The target is a putative periplasmic membrane protein from bacteria: MRIPDELQAAIAAEPKARAMFEKLSAQNRFAPAFRTHTMKTEAGRKKKIETLVAMLKRGETIYPQRKK

The starting design was an 87-residue minibinder: SVEEREDAVLEAVNDKASELFHEFFNKIEAVRKDEAALYAIKEEYLVKYKNVLKDYADKLTPSTIAESFSLFEDVLDSMIEAVIAAQ

Predicted structure:
Amino acid sequence: MRIPDELQAAIAAEPKARAMFEKLSAQNRFAPAFRTHTMKTEAGRKKKIETLVAMLKRGETIYPQRKK
Amino acid sequence: SVEEREDAVLEAVNDKASELFHEFFNKIEAVRKDEAALYAIKEEYLVKYKNVLKDYADKLTPSTIAESFSLFEDVLDSMIEAVIAAQ
Repeated sequence: MRIPDELQAAIAAEPKARAMFEKLSAQNRFAPAFRTHTMKTEAGRKKKIETLVAMLKRGETIYPQRKK
Repeated sequence: SVEEREDAVLEAVNDKASELFHEFFNKIEAVRKDEAALYAIKEEYLVKYKNVLKDYADKLTPSTIAESFSLFEDVLDSMIEAVIAAQ
């Protein structure tokens, strides 16, 4: 599954989010991509992206994983 | 709009998908070197997701259902690829 371009750009624009994203397990990487891809409206996709970037900036993940 | 209503419904669907992704990933990690087992588990979870989508079939268009299923399968394939690559 390709990470959506808009999501990739939003992560890349935030150094903390980018660093956290690089540490993600497969399930923590592809589940957010899925949630973004499935939204039918641009507003829905933007909201999902904002939520994910905020989580990554806080060092949070959808599923448990090691933080290092 | 139809798309806005579908987005609201897809929030619930995606919560169910997230549960299935976690279960799936744990199962494939347990069998990681057995390709036949990996793809058998994939088929099991495609059936599970098809059943999830049936619960929302009155609230989603056929094209949204088909796209959601295709994206779900793409995630399962990506997770299998990651498990194989980690060997």

The binder lay against the target mainly with its first and third helices. The site had a hydrophobic middle, made of the target's Phe30, Ala31 and Phe34 along with Met1. At one end, the target's Thr38, Lys40, Thr41 and Lys48 offered hydrogen bonds and positive charge, while Ala26, Gln27 and Tyr63 lay toward the other. All structures and binding changes described here were computed, not measured.

## Round 1: Two leucines

The first mutations were L10M and L71I. Leu10 had rested on the target's Lys40, and Leu71 on Met1, Phe34, His37 and Thr38. The variant was predicted to bind worse than the starting design. Met10 shifted to the target's Thr38, Ile71 lost Met1, and the binder's Asp74 lost its hydrogen bond to the Met1 backbone. Isoleucine branches closer to the backbone than leucine and may have fitted less well.

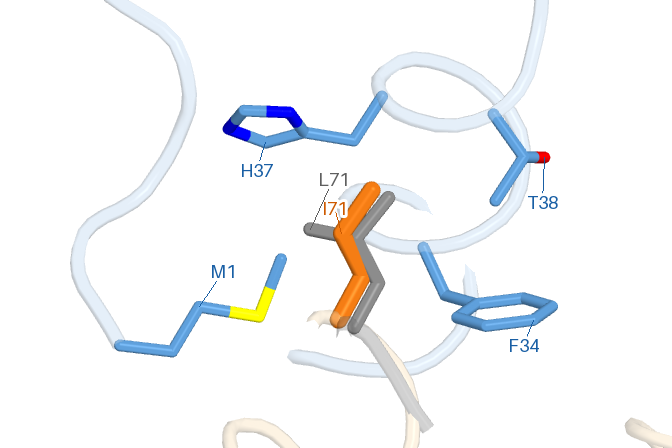
L71I beside the target's Met1, Phe34, His37 and Thr38, with the old side chain gray, the new one orange and target residues blue. Dashes in these pictures mark polar contacts in a single prediction; a bond that most other predictions lack is treated as absent in the text.

## Round 2: Positions 4, 10, 21 and 74

Next came E4N, L10N, F21N and D74E. Glu4 had only grazed the target, but Leu10 touched its Lys40, Phe21 covered Ala31 and Phe34, and Asp74 bonded to Met1. Binding was predicted to be weaker. Asn10 and Asn21 made hydrogen bonds involving backbone atoms, while Glu74 nearly left Met1. The new bonds probably could not repay the lost nonpolar packing.

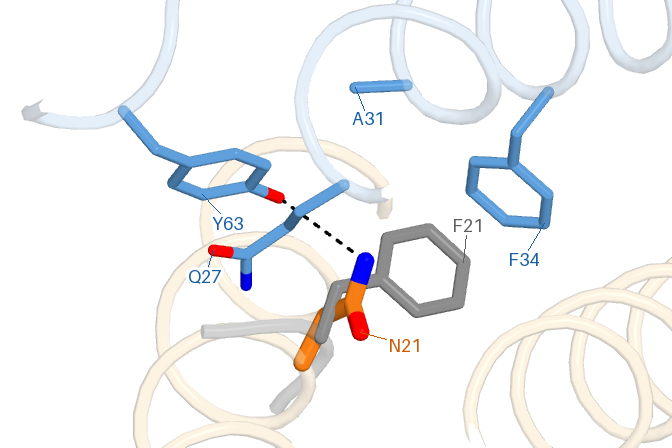
F21N with the target's Gln27, Ala31, Phe34 and Tyr63.

## Round 3: Positions 26 and 74

N26T changed a residue with no lasting target contact, and D74Q replaced the aspartate bonded to the backbone of the target's Met1. This design was predicted to bind better and became the best design so far. Gln74 still lay against Met1 but made no hydrogen bond, and Thr26 stayed clear. The contacts do not explain the gain, though that bond was evidently dispensable.

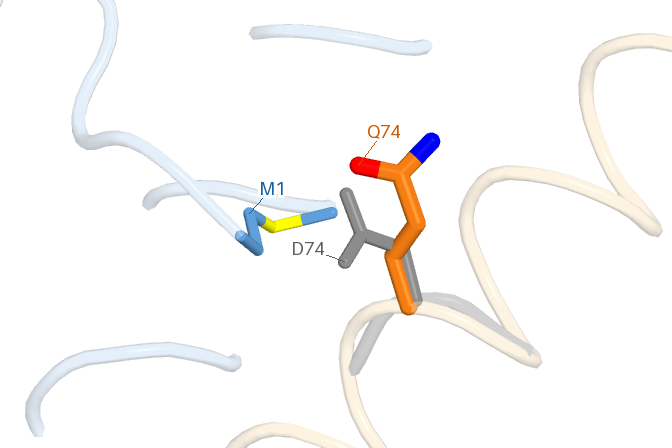
D74Q next to the target's Met1.

## Round 4: Positions 17 and 71

A17D and L71H altered two residues that sat on the target's Phe34. The pair was predicted to bind more weakly than the best design so far. Asp17 hardly reached the ring, and His71 kept it but lost the target's Thr38. Polar groups, especially a carboxylate, likely pay too much for shedding water beside this hydrophobic patch.

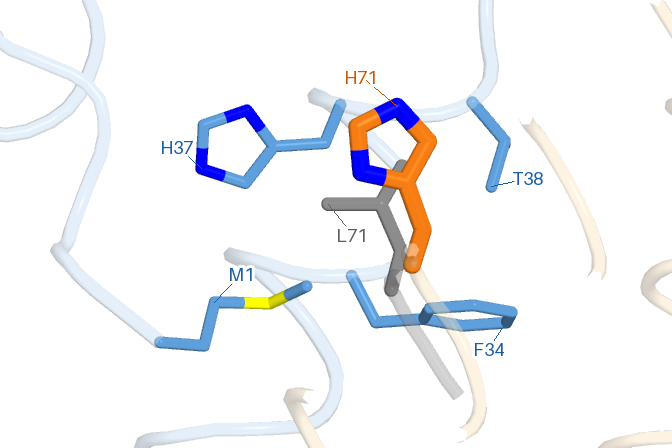
L71H among the target's Met1, Phe34, His37 and Thr38.

## Round 5: Positions 21 and 49

F21I removed the ring lying on the target's Ala31 and Phe34, while Y49M replaced a second-helix tyrosine that just brushed Phe34. The variant was predicted to bind worse. Ile21 touched the target's Tyr63 instead, and Met49 remained marginal. Shrinking both side chains may have left Phe34 poorly covered.

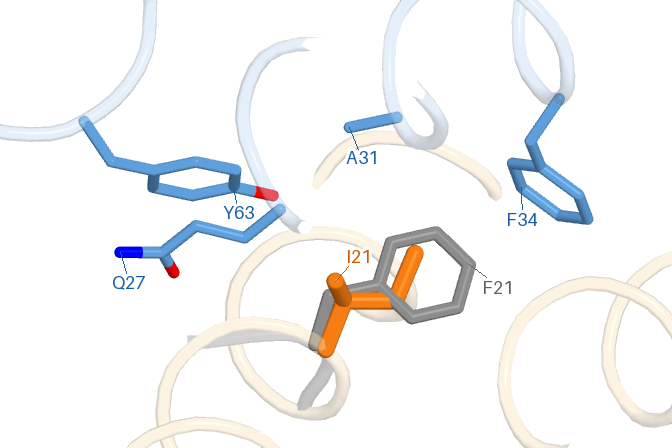
F21I with the target's Gln27, Ala31, Phe34 and Tyr63.

## Round 6: Positions 18 and 22

This round combined S18P and H22L. Ser18 had hydrogen-bonded to the target's Arg35, His22 to Gln27, and both contacted Tyr63. The design was predicted to bind far more weakly. The new residues stayed against Tyr63, but the bonds to Arg35 and Gln27 disappeared. Proline, which lacks a backbone NH, may also have strained the helix.

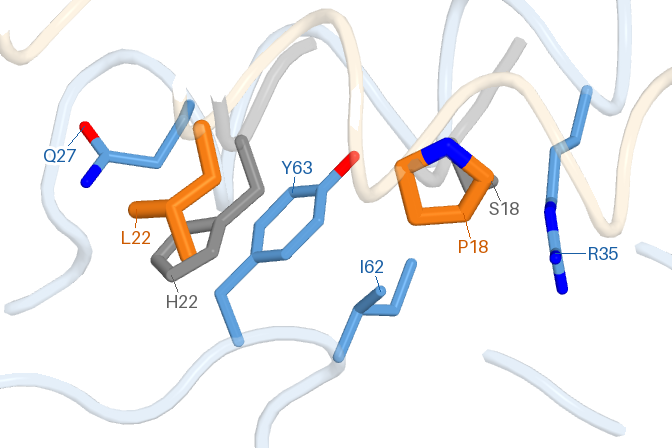
S18P and H22L near the target's Gln27, Arg35 and Tyr63.

## Round 7: Across all three helices

E3A, F25Y, V47G and V75A arrived together. Glu3 had touched the target's Lys40, Phe25 its Ala26 and Gln27, and Val75 its Met1 and Phe34; Val47 had no regular contact. The result was predicted to bind more tightly, and all four were carried forward. Tyr25 kept the same partners, Ala3 largely withdrew, and Ala75 retained only Met1, while the binder's Met79 gained the target's Phe30. A smaller residue at 75 may have let the third helix settle closer, but no mutation can be credited alone.

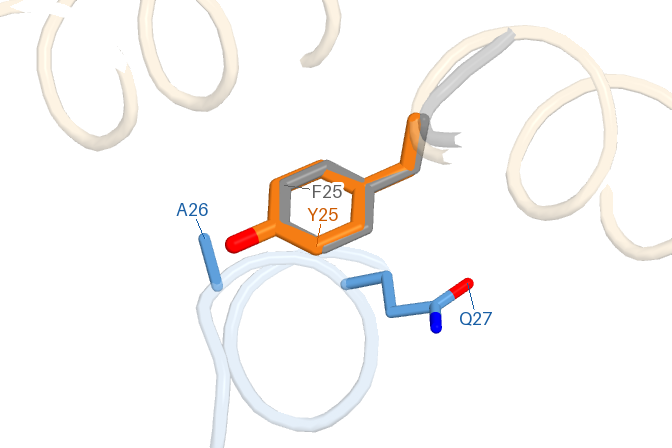
F25Y against the target's Ala26 and Gln27.

## Round 8: Positions 7, 67, 75 and 78

The mutations were D7E, E67Q, A75S and S78V. Asp7 had gripped the target's loop from Met39 to Thr41, and Glu67 formed a salt bridge with Lys40. Ala75 touched the target's Met1, whose backbone bonded to Ser78. Binding was predicted to be much worse. Glu7 preserved the loop contacts, but the salt bridge and the Met1 bond were gone, and Ser75 made only faint contact. These third-helix losses seem the likelier cause.

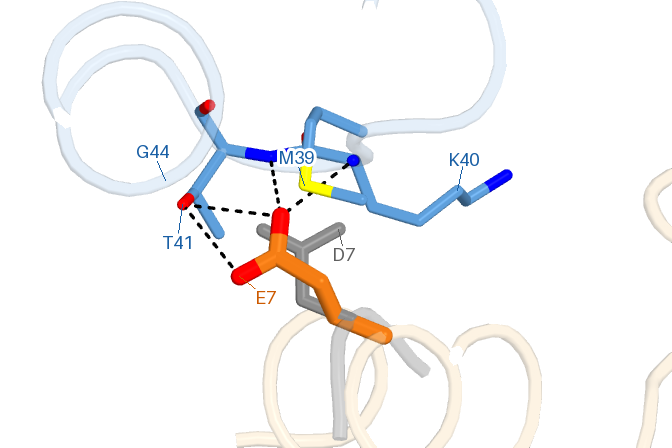
D7E beside the target's Met39, Lys40, Thr41 and Gly44.

## Round 9: Two valines

E67V and S78V revisited the binder's links to the target's Lys40 and Met1. This variant, too, was predicted to bind far worse. Val67 made no stable contact, and Val78 leaned on the target's Met1 and Phe30 without a hydrogen bond. Two large drops sharing these losses suggested that at least one of the polar links mattered.

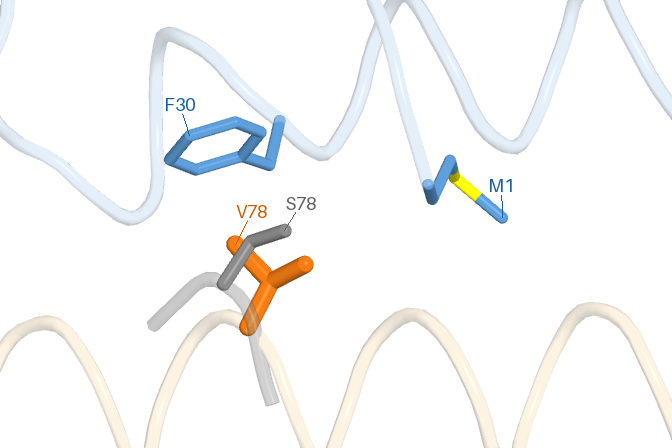
S78V with the target's Met1 and Phe30.

## Round 10: Rearranging aromatics

F21Y, E67F, F72L and M79F came next. Phe21 and Phe72 had both pressed on the target's Phe34, Glu67 paired with Lys40, and Met79 spanned Ala26, Gln27 and Phe30. The design was predicted to bind much more weakly. Tyr21 and Leu72 left Phe34 for Phe30, Phe79 kept only Ala26, and Phe67 could form no salt bridge. The added rings apparently did not replace the original fit.

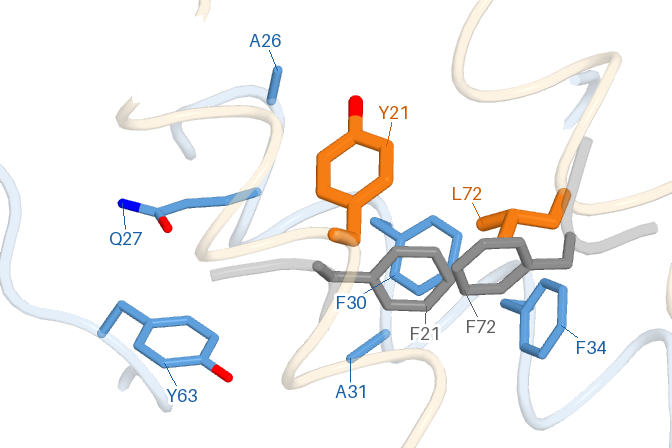
F21Y and F72L around the target's Gln27, Phe30, Ala31 and Phe34.

## Round 11: Positions 21 and 38

F21I returned, again replacing the ring on the target's Ala31 and Phe34, now with L38M at a binder position away from the interface. The pair was predicted to bind better, making it the best design so far. Ile21 touched the target's Ala31 and Tyr63, and the binder's Tyr49 now packed against Phe34. Round 5 had removed that tyrosine, so isoleucine may work only when Tyr49 can cover Phe34. However, Met38 and the round 7 mutations also differed.

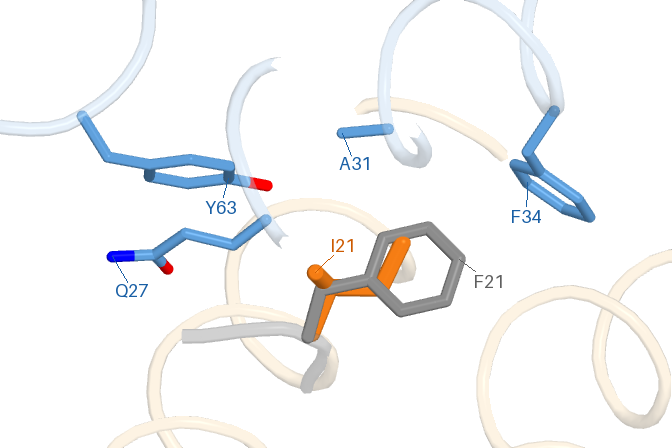
F21I shown with the target's Gln27, Ala31, Phe34 and Tyr63.

## Round 12: Positions 11 and 64

E11K reversed the charge of the glutamate paired with the target's Lys48, and T64R replaced a threonine that skimmed Lys40. The variant was predicted to bind far worse. Lys11 lay on the target's Met39 with no salt bridge. Arg64 bonded to the Thr38 backbone and touched Lys40, which lost its packing with the binder's Asp7. Adding positive charge near these target lysines was probably costly.

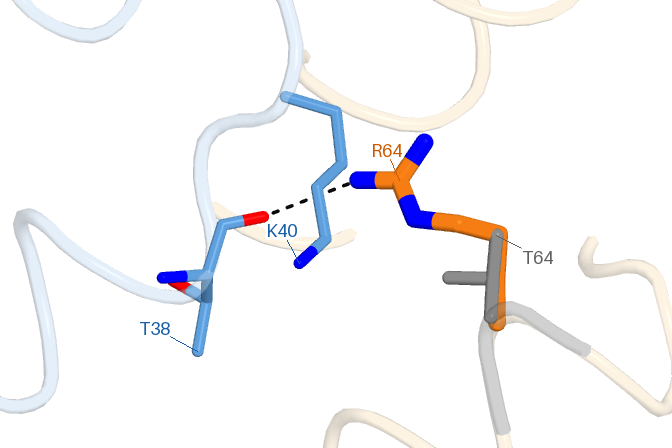
T64R beside the target's Thr38 and Lys40.

## Round 13: Positions 7 and 14

D7N and N14K changed the aspartate holding the target's Lys40 and Thr41 and the asparagine bonded to its Thr38. Much weaker binding was predicted. Asn7 lost the bond to the Thr41 backbone, while Lys14 gave up Thr38 and sat near the target's Arg35 and Lys48. Charge repulsion and a looser hold on the loop are both plausible causes.

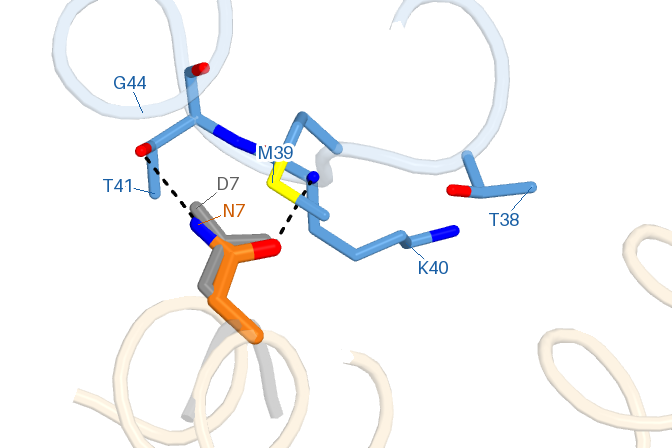
D7N at the target's loop, with Thr38, Met39, Lys40 and Thr41.

## Round 14: Positions 14 and 75

N14Y enlarged the partner of the target's Thr38, and A75V restored the original valine where alanine touched Met1. The design was predicted to bind far more weakly. Tyr14 kept a bond to Thr38 and spread over the target's Arg35, Met39 and Lys48, and Val75 regained Phe34. Yet the binder's Ile21, Tyr49 and Met79 all lost contacts, suggesting that the extra bulk disturbed the fit elsewhere.

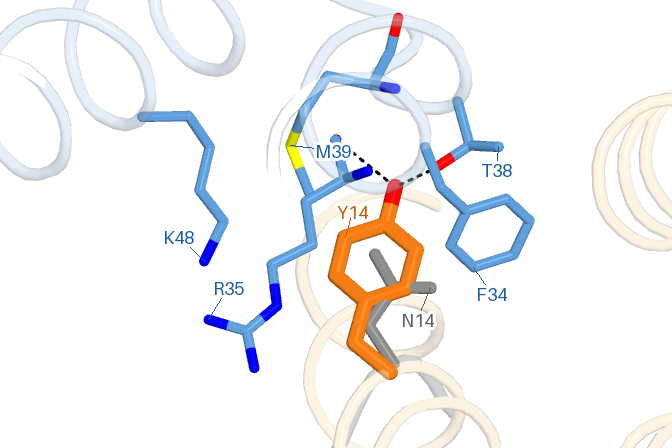
N14Y among the target's Phe34, Arg35, Thr38, Met39 and Lys48.

## Round 15: Positions 22, 25, 64 and 82

This round introduced H22L, Y25N, T64Q and A82W. His22 had bonded to the target's Gln27, and Tyr25 lay across Ala26 and Gln27; Thr64 and Ala82 were peripheral. The variant was predicted to bind much worse. Trp82 reached the target's Ala26, Arg29 and Phe30, but Leu22 made no hydrogen bond and Asn25 scarcely touched. Any benefit from tryptophan was apparently outweighed.

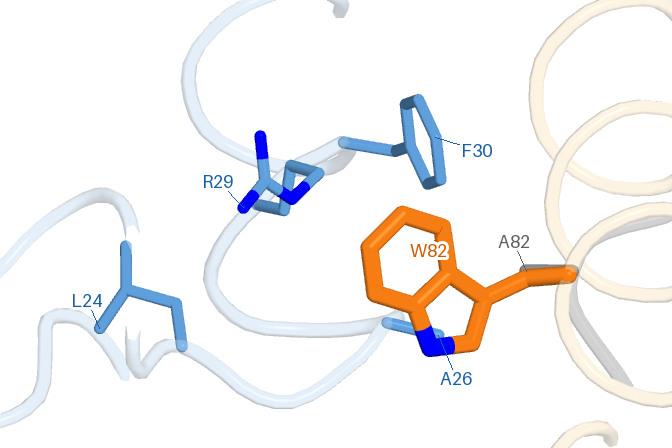
A82W near the target's Ala26, Arg29 and Phe30.

## Round 16: Two isoleucines

L71I and A75I replaced neighbors on the third helix, both touching the target's Met1, with Leu71 also on Phe34, His37 and Thr38. Binding was predicted to be far weaker. Ile71 kept all those partners and Ile75 added Phe30 and Phe34, although the binder's Met79 lost the target's Ala26. The contacts alone hardly explain the drop; branched side chains may have crowded this spot.

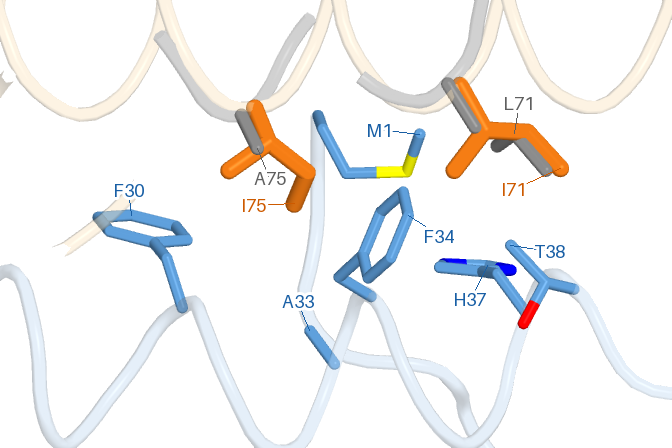
L71I and A75I with the target's Met1, Phe30, Phe34, His37 and Thr38.

## Round 17: Positions 25, 71, 75 and 79

Y25H, L71I, A75P and M79E were combined. Tyr25 and Met79 had shared the target's Ala26 and Gln27, while Leu71 and Ala75 shared Met1. The design was predicted to bind far worse. His25 and Glu79 retained only Gln27, Ile71 lost Met1, and Pro75 added Phe34. A mid-helix proline and a charge near the target's Phe30 could each have hurt.

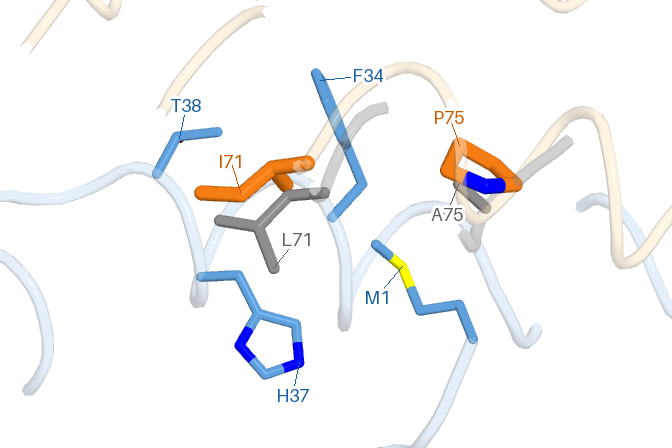
L71I and A75P beside the target's Met1, Phe34, His37 and Thr38.

## Round 18: Positions 22 and 25

H22I and Y25H changed the histidine bonded to the target's Gln27 and the tyrosine covering Ala26 and Gln27. The pair was predicted to bind much more weakly. Ile22 stayed on the target's Tyr63, and His25 took over bonding to Gln27 but lost Ala26. Relocating the hydrogen bond seemingly could not substitute for the original arrangement.

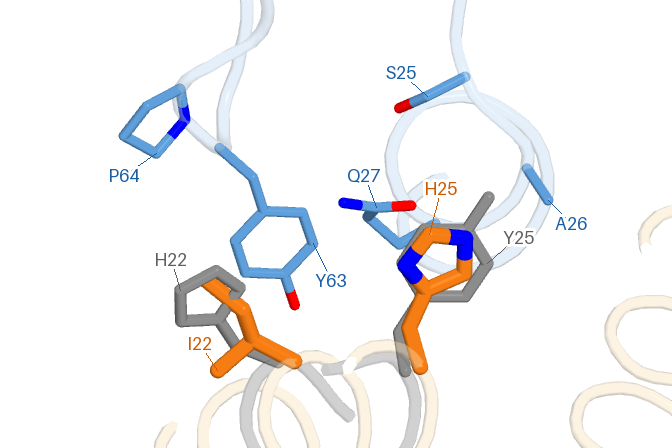
Y25H and H22I near the target's Ala26, Gln27 and Tyr63.

## What this target wants

The best design overall came from round 11 and carried E3A, F21I, F25Y, N26T, L38M, V47G, D74Q and V75A. It was predicted to bind far better than the start, with a confidently modelled interface.

Its sequence was: SVAEREDAVLEAVNDKASELIHEFYTKIEAVRKDEAAMYAIKEEYLGKYKNVLKDYADKLTPSTIAESFSLFEQALDSMIEAVIAAQ

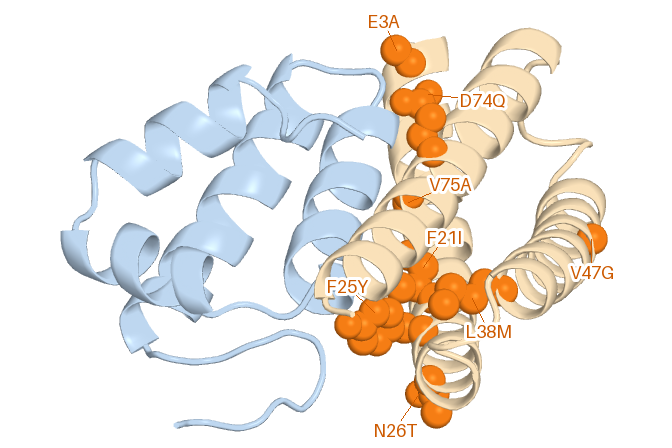
The final complex, with the target pale blue, the binder pale orange and side chains that differ from the start as orange spheres.

Because mutations always came in groups, the lessons are patterns rather than isolated effects. The predictions favor a close nonpolar fit around the target's Met1, Phe30, Ala31 and Phe34. That means leucine at binder position 71, phenylalanine at 72, methionine at 79 and small alanines at 17 and 75. Position 21 suits a hydrophobe, with isoleucine favored in a design that kept Tyr49.

Around that core, the predictions favor specific polar partners. The binder's Asp7 holds the target's Lys40–Thr41 loop, and Glu11 and Glu67 pair with Lys48 and Lys40. Asn14, Ser18, His22 and Ser78 hydrogen-bond to the target's Thr38, Arg35, Gln27 and Met1, respectively. A large aromatic at binder position 25 covers the target's Ala26 and Gln27.

The predictions argue against positive charge near the target's lysines and Arg35, acidic residues on its hydrophobic patch, prolines within the binding helices, and trading those polar partners for hydrophobes. Extra bulk is no shortcut either: larger side chains at binder positions 14, 75 and 82 touched more of the target, yet those designs were all predicted to bind much worse.